# Mutational analysis of a minibinder against SSU72

The target is RNA polymerase II subunit A C-terminal domain phosphatase SSU72 from Nosematidae.

Target sequence: MKIAVCCAMNNNRSMEAHKILLESNVKVDSYGTSPQIKIPGETIDTPNIYQFGITYFEIYNDLFVKNEKFYERIGILKMLERNMKIKESPESYFSKQKNYDLVITAEEKCFVSIYDYHRSIRGDNKLYLVNFDIKDTINDASSGALEIKDFVKYCIINKDPYEYRIANALEKIHVKYGKNNLFTVMDCN

Starting binder sequence: MEMKIGDINVFLEKIEDFRFKVTFRFGDDEYEISVGSVIKKLDPGEPLRVNVFFRGRYFIVDFLRVSEDEIIVRVSDDRESKELRAKLR

Co-folded model of the target and the binder:
């Protein structure tokens, strides 16, 4: 089962899930679904805008030079340091054609973007698309990553057809965490 | 609005314009889904299909946009299908 985890920017939610899965010896890839990388600035009117292709190290240095104390206080510098230990750069889901069995999204907006992308391509392969509603905070990303880890582990230890694996795993997530998840099967790729 | 499929009760609620909640209930057990952003992207005649597994049974929930202002929500299992019509706004 080839698995991807996606959030908007590939900085927080997808990377926390990527980290915890990697620590559990589960291979996944992670991506962002936003057209560009937006990181809050010192004021609402001064966001930091980057294009996919930049490295986490380059983002780190830019924010460090701009205002180390501010970006340290909001937790972004430590987040980028964590990300560098996992991979070099945030990656866009849409930069190259993707062939995953299971794609996990961290919010409905990400789910919609991936759904719309694959609906437009058409293919004979199945995509299993599952959404976990996870707020883009450090604490909620950590809690959500544990849920995603359990879900993925339920999916990979089962030998049933993928649709039944995912359905059973989501029932176990509901029982354990009280969470409800959007799940769709697409005939695409 | 509500329907019944076998011994499972299914409730459709419009939370706000373009956002719906579908709740599956059997005794004290519940499972719900909420959809909004995806519905805004649907073209008339094209369904969003959501898969639900509840109490050992597999359900399909189709959100079928039929016009600018109307949607059909169809819930089915392997034996039967029931639907409700609702306003988007």
């Amino acid at each position: 089962m080839k698995i991807a985890v996606c959030c908007a920017m590939n900085n927080n939610r997808s990377m926390e899930a990527h980290k915890i899965l990697l620590e559990s010896n589960v291979k996944v890839d992670s991506y962002g679904t936003s057209p560009q990388i937006k990181i809050p600035g010192e004021t609402i009117d001064t966001p930091n805008i980057y294009q996919f292709g930049i490295t986490y190290f380059e983002i780190y240095n830019d924010l460090f030079v701009k205002n180390e104390k501010f970006y340290e206080r909001i937790g972004i510098l430590k987040m980028l340091e964590r990300n560098m230990k996992i991979k070099e750069s945030p990656e866009s889901y849409f930069s190259k054609q993707k062939n995953y069995d299971l794609v996990i999204t961290a919010e409905e907006k990400c789910f919609v973007s991936i759904y719309d992308y694959h609906r437009s391509i058409r293919g004979d392969n199945k995509l299993y698309l599952v959404n976990f509603d996870i707020k883009d905070t450090i604490n909620d990303a950590s809690s959500g990553a544990l849920e995603i880890k359990d879900f993925v582990k339920y999916c990979i230890i089962n030998k049933d057809p993928y649709e039944y694996r995912i359905a059973n795993a989501l029932e176990k997530i509901h029982v354990k965490y009280g969470k409800n998840n959007l799940f769709t099967v697409m005939d695409c790729n | 609005m509500e329907m019944k499929i076998g011994d499972i009760n299914v409730f459709l609620e419009k939370i706000e314009d373009f956002r719906f909640k579908v709740t599956f209930r059997f005794g004290d057990d519940e499972y719900e889904i909420s959809v909004g952003s995806v519905i805004k992207k649907l073209d008339p005649g094209e369904p969003l299909r959501v898969n639900v597994f509840f109490r050992g049974r597999y359900f399909i929930v189709d959100f079928l946009r039929v016009s600018e202002d109307e949607i059909i929500v169809r819930v089915s299992d392997d034996r039967e299908s029931k639907e409700l019509r609702a306003k988007l706004r």

All structures and effects on binding described here are computational predictions rather than measurements.

## E30N

Binding is evaluated for E30N, which is predicted to neither help nor hurt. Binder position 30, on strand 4, hydrogen-bonds to target H174 with either residue. The bond involves the backbone, which may explain why the negative charge is dispensable. The starting design remains the reference.

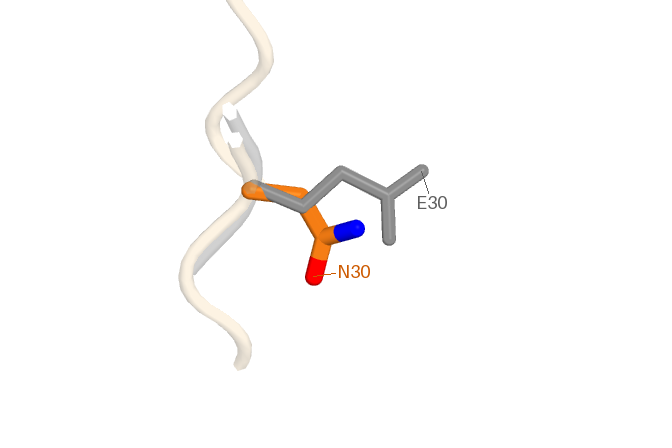
Close-up of E30N, with the old side chain gray and the new one orange; target residues, blue in other close-ups, are too distant to be drawn. Dashes in these pictures mark polar contacts in a single prediction; some don't hold up in repeat predictions, and the text doesn't count them.

## Y31Q

Relative to the reference, Y31Q weakens the predicted interaction. The strand 4 tyrosine lies against target H174 and N180 and hydrogen-bonds to the N181 backbone. Glutamine loses that bond and only grazes the other two residues, suggesting that a flexible polar side chain covers this patch poorly. The mutation is dropped.

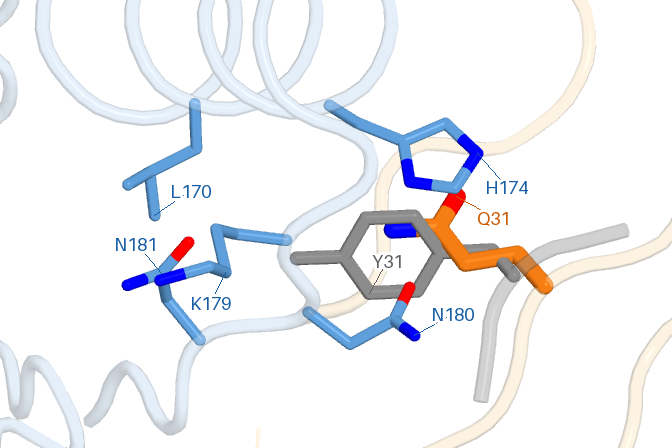
Y31Q with target L170, H174, K179, N180 and N181.

## R55Y

The computed verdict on R55Y is an equivalent binder. Arginine in this binder loop hardly reaches target E171, whereas the variant makes a backbone hydrogen bond to it, and binder F53 gains contact with target N168. These additions bring no evident benefit, and the reference stands.

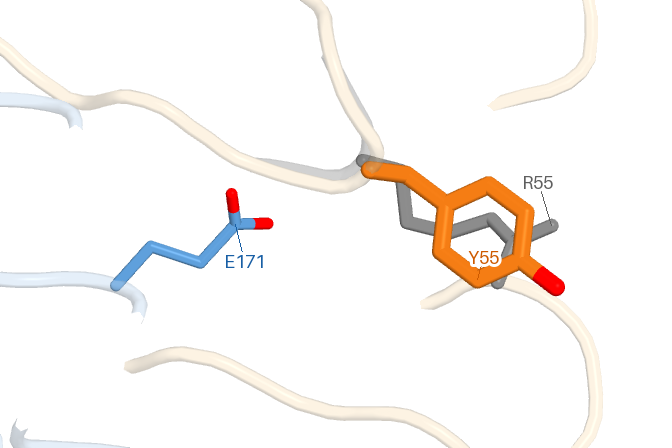
R55Y with target E171.

## E32T/I33L/S37Y/V38H

With E32T/I33L/S37Y/V38H, predicted binding goes down. Binder positions 32 and 33 remain marginal. In helix 1, Y37 trades serine's packing and backbone hydrogen bond at target E108 for contact with V112, while H38 touches target Y115 as well as V112.

The binder also shifts. Its D29 and Y31 gain hydrogen bonds, but R19 loses its salt bridge to target E108, and E30 and Y31 lose their hold on target H174. Bulkier helix residues may drive the displacement, although no mutation is isolated. None is kept.

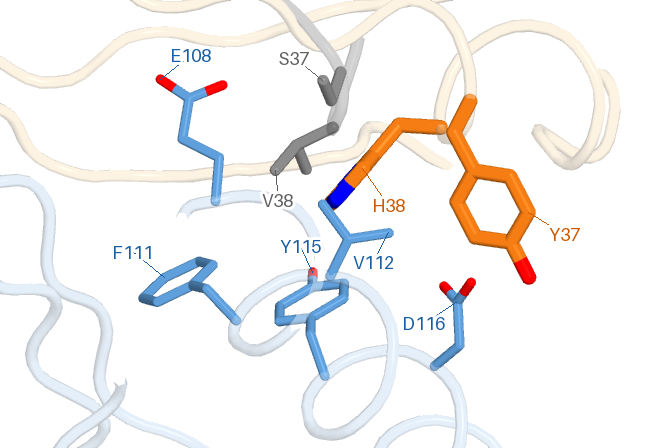
V38H and S37Y with target E108, F111, V112, Y115 and D116.

## G36F/E46D

Modelling of G36F/E46D indicates unaltered binding. Binder loop position 36 keeps its backbone hydrogen bond to target E108. On strand 5, the shorter aspartate preserves the salt bridge to target R119 without glutamate's packing. Elsewhere, binder I33 settles against target L182, and binder R19 loses its salt bridge to target E108. The reference is unchanged.

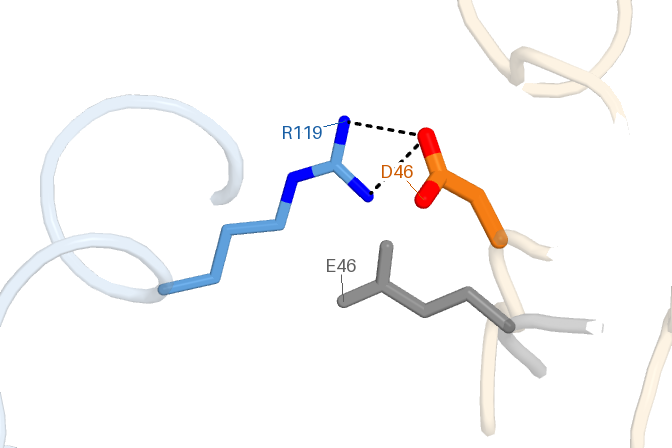
E46D with target R119.

## E32S/L48F

Binding is evaluated for E32S/L48F, which is predicted to help greatly. Binder position 32 exchanges a glancing contact with target N180 for one with E108. On strand 5, F48 rests against target Y115, as leucine does. Binder K41 gains a salt bridge to target D116, while binder P47 loses its backbone hydrogen bond to Y115.

An aromatic ring plausibly suits the target tyrosine better than leucine, but the contacts do not fully explain so large a gain, and neither mutation is tested alone. This variant becomes the reference.

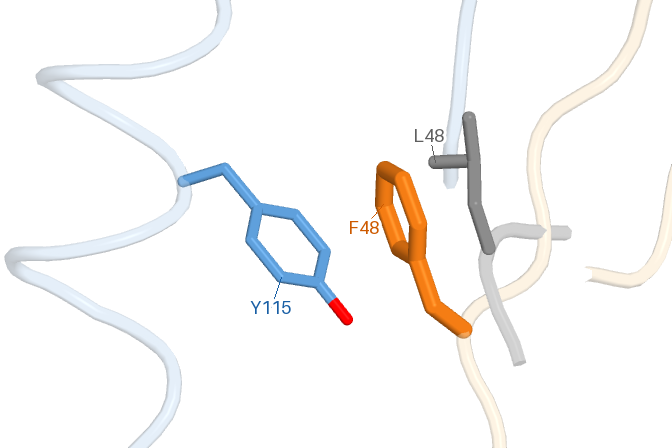
L48F with target Y115.

## I33R

Relative to the reference, I33R makes the predicted interaction far weaker. Both side chains reach from strand 4 to target L182, and binder G56 even gains a backbone hydrogen bond to target E171. The contacts leave the loss unexplained, though holding a charge against a hydrophobic leucine may be costly. Isoleucine is retained.

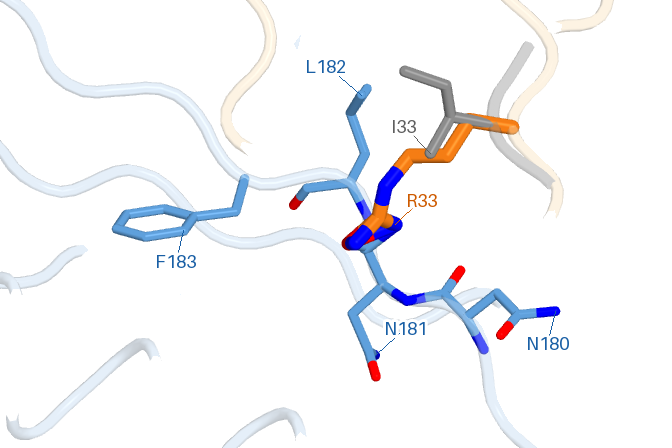
I33R, with the old binder overlaid on the new pose, beside target N180, N181, L182 and F183.

## F53A

The computed verdict on F53A is an improved binder. In the reference, this strand 5 phenylalanine contacts target L170, E171 and H174 and pairs its backbone with that of N181. Alanine gives these up and sits against target A167.

Binder S32 and R55 gain backbone hydrogen bonds to target N180 and E171, respectively, and binder V38 moves from target V112 to F111. Removing the ring may let the surrounding interface seat more comfortably. F53A is carried into the reference.

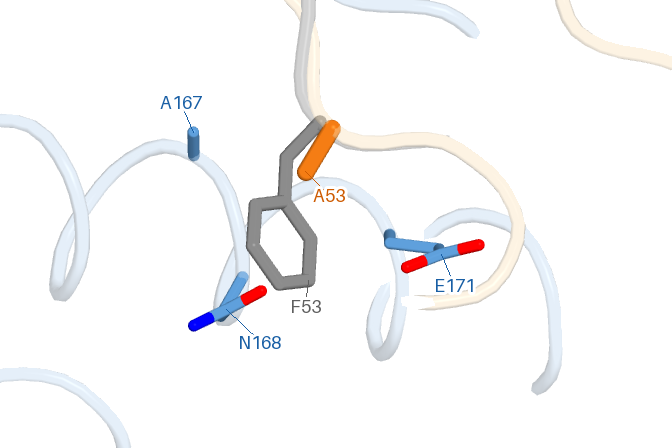
F53A, with the old binder overlaid on the new pose, beside target A167, N168 and E171.

## S37L/K41V

With S37L/K41V, predicted binding stays put. Both helix 1 positions keep their contacts, 37 with target E108 and 41 with target V112 and R119. Leucine also reaches target K109, and binder V38 regains V112. Extra hydrophobic surface here appears to offer little, and the pair is not adopted.

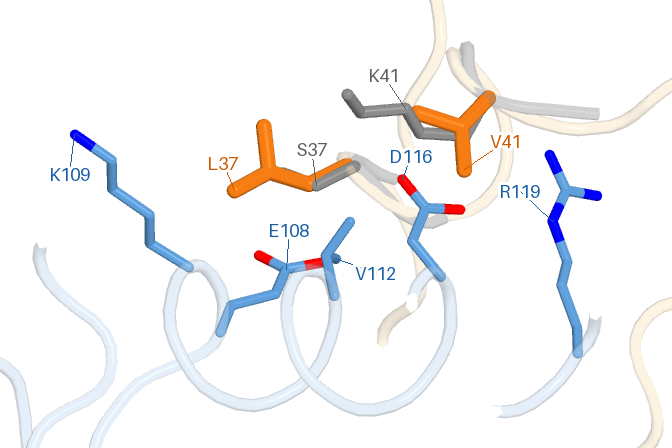
S37L/K41V with target E108, K109, V112, D116 and R119.

## N51L

Modelling of N51L indicates unaltered binding. The strand 5 asparagine lies against target F183, and their backbones share a hydrogen bond. Leucine preserves both interactions and extends to target T184 and V185, but this wider coverage alone does not displace the reference.

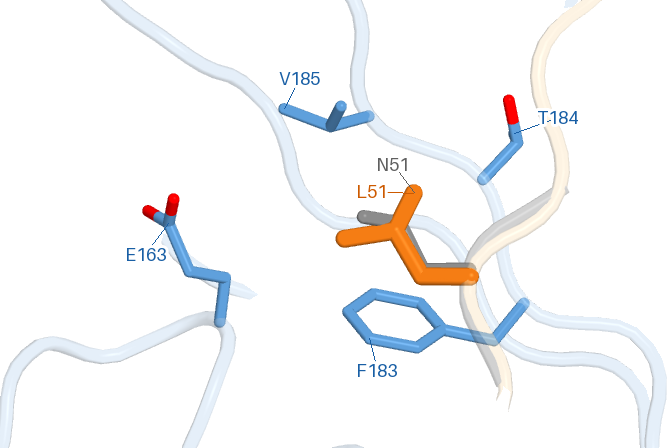
N51L with target E163, F183, T184 and V185.

## R19I/Y58V

Binding is evaluated for R19I/Y58V, which is predicted to hurt severely. On strand 3, isoleucine forfeits arginine's salt bridge to target E108 and finds no stable partner. On strand 6, tyrosine spans target Y164, A167 and N168 and hydrogen-bonds to N168, whereas valine reaches only Y164. Binder V50 also leaves target L182. Either the lost charge pair or the lost ring could be responsible, and both mutations are dropped.

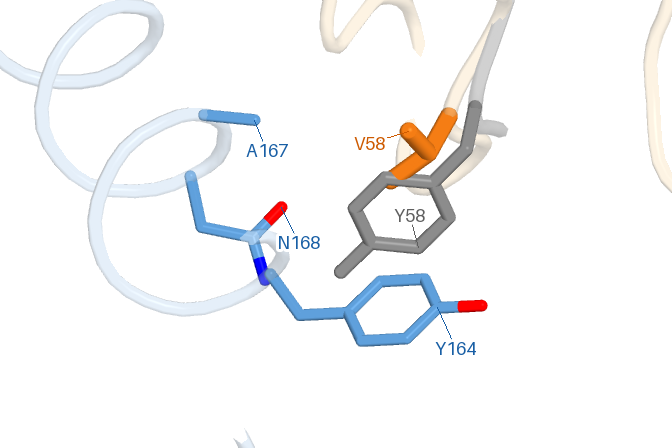
Y58V with target Y164, A167 and N168.

## Y58F

Relative to the reference, Y58F leaves the predicted interaction neither stronger nor weaker. Phenylalanine still covers target Y164, A167 and N168 but lacks the hydrogen bond to N168. The hydroxyl therefore seems dispensable when the ring remains. The reference keeps tyrosine.

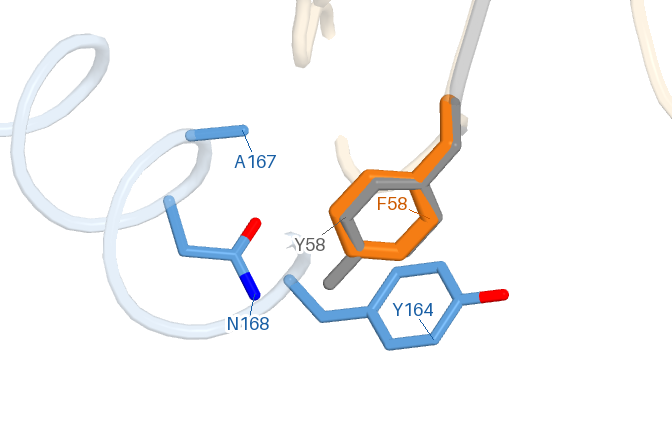
Y58F with target Y164, A167 and N168.

## S32N/I33L/F48Q/R49S

The computed verdict on S32N/I33L/F48Q/R49S is a greatly impaired binder. Binder positions 32 and 49 retain their backbone hydrogen bonds to target N180 and T184, respectively, and L33 makes fuller contact with target L182. Binder F48 spans target F111, Y115 and T184, but glutamine keeps only Y115, adding a hydrogen bond to it.

Binder V50 and Y58 also disengage from target L182 and N168, respectively. Losing the ring from an aromatic patch is a plausible cause, though it is not isolated. The variant is discarded.

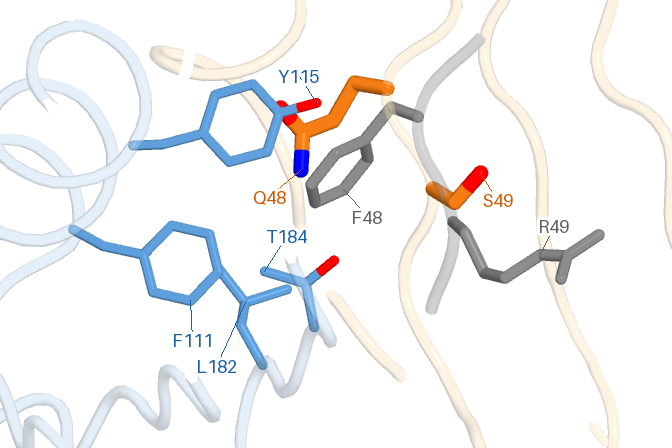
F48Q and R49S with target F111, Y115, L182 and T184.

## V35R/G36R

With V35R/G36R, predicted binding falls sharply. On strand 4, valine only brushes target E108 and L182, while arginine forms a salt bridge with the former and lies against the latter. The adjacent loop position 36, however, loses its backbone hydrogen bond to E108.

Binder S32, S37 and V38 lose contacts with target N180, E108 and F111, respectively. Despite new hydrogen bonds elsewhere, two neighbouring arginines may crowd the approach to helix 1. Neither is kept.

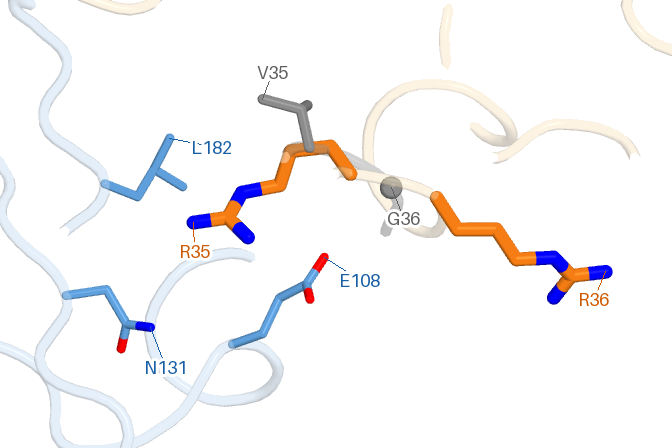
V35R/G36R with target E108, N131 and L182.

## R49P

Modelling of R49P indicates unaltered binding. The backbone hydrogen bond from this strand 5 position to target T184 survives, even though proline often disrupts strands. The arginine side chain apparently contributes little, and the reference stands.

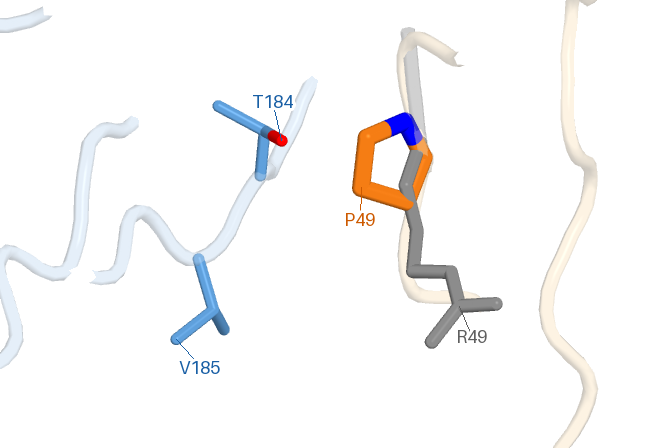
R49P with target T184 and V185.

## S34T/S37G/N51L/Y58F

Binding is evaluated for S34T/S37G/N51L/Y58F, which is predicted to help. Binder position 34 still only skims target L182. G37 sheds serine's packing against target E108 but keeps the backbone hydrogen bond. L51 retains target F183 and adds E163, T184 and V185, while F58 exchanges target N168 for E163 and keeps Y164 and A167. Binder S32 gains a further hydrogen bond to target N180.

N51L and Y58F are each neutral alone, so the gain may arise from their pairing, from S34T or S37G, or from the whole set. All four enter the reference.

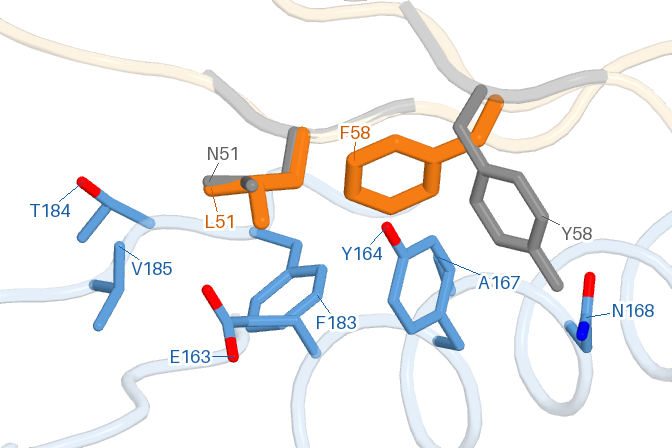
N51L and Y58F with target E163, Y164, A167, N168, F183, T184 and V185.

## Y31L

Relative to the reference, Y31L leaves the predicted interaction about as strong. Leucine stays against target H174 but gives up N180 and N181, and binder S32 loses a hydrogen bond to N180. The contrast with Y31Q, albeit in a different background, suggests that nonpolar contact with H174 matters more than tyrosine's hydrogen bond. Y31 is retained.

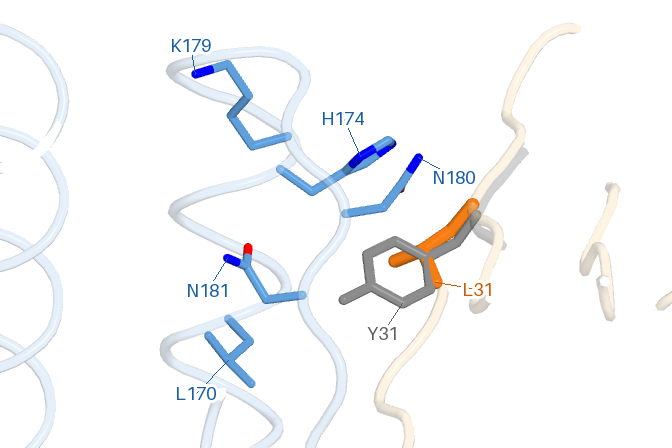
Y31L with target L170, H174, K179, N180 and N181.

## G37S/P44I/F48L/F58Y

Modelling of G37S/P44I/F48L/F58Y indicates impaired binding. Binder position 37 keeps its backbone hydrogen bond to target E108, and loop position 44 has no lasting contact in either form. L48 retains target Y115 and T184 but loses F111. Y58 leaves target E163 and returns to N168, restoring that hydrogen bond.

Binder S32 loses its backbone hydrogen bond to target N180, and gains elsewhere, including a salt bridge from binder D43 to target R119, do not compensate. The result fits a preference for phenylalanine at 48 without proving it. The variant is not adopted.

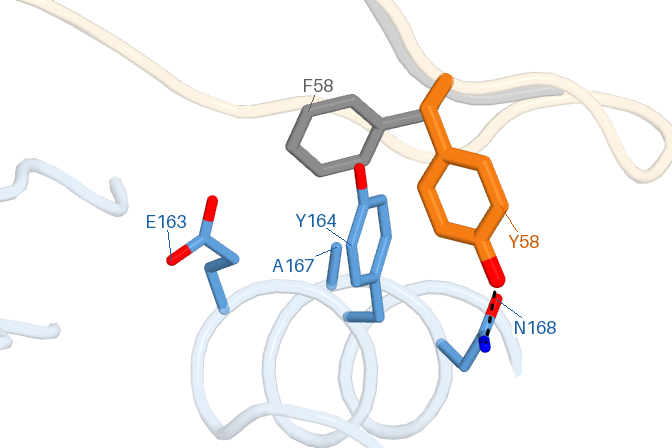
F58Y with target E163, Y164, A167 and N168.

## Final design: E32S/S34T/S37G/L48F/N51L/F53A/Y58F

The best design overall is predicted to bind far better than the start, with a confidently modelled interface.

Final binder sequence: MEMKIGDINVFLEKIEDFRFKVTFRFGDDEYSITVGGVIKKLDPGEPFRVLVAFRGRFFIVDFLRVSEDEIIVRVSDDRESKELRAKLR

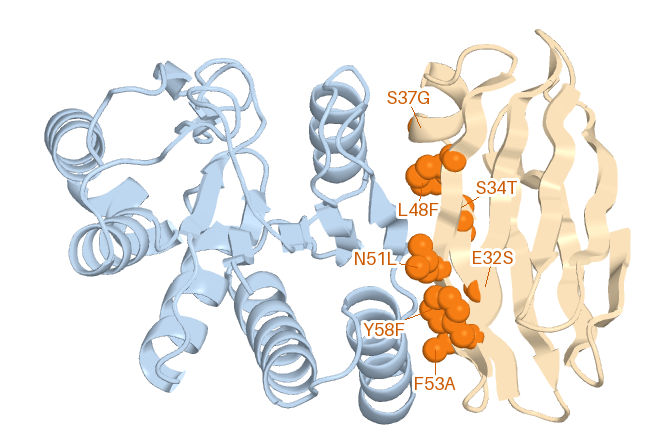
The final complex, with the target pale blue, the binder pale orange and side chains that differ from the start as orange spheres.

The predictions favor a hydrophobic face on binder strands 5 and 6. It places phenylalanine at 48 against target F111 and Y115, valine at 50 against target L182, leucine at 51 along target F183 to V185, and an aromatic ring at 58 over target Y164 and A167. Support for the rings at 48 and 58 comes mainly from combined mutations, whereas the advantage of a small alanine over phenylalanine at 53 is isolated. Binder position 31 accepts tyrosine or leucine against target H174.

Around this face, binder R19, K41 and E46 form salt bridges with target E108, D116 and R119, respectively, though none is shown to be essential. Binder positions 30 and 49 make backbone hydrogen bonds and tolerate the substitutions tried.

The predictions disfavor glutamine at binder position 31 and arginine at 33. They also disfavor combinations that remove the ring at 48 or 58, put arginines at 35 and 36, or place bulky rings at both 37 and 38.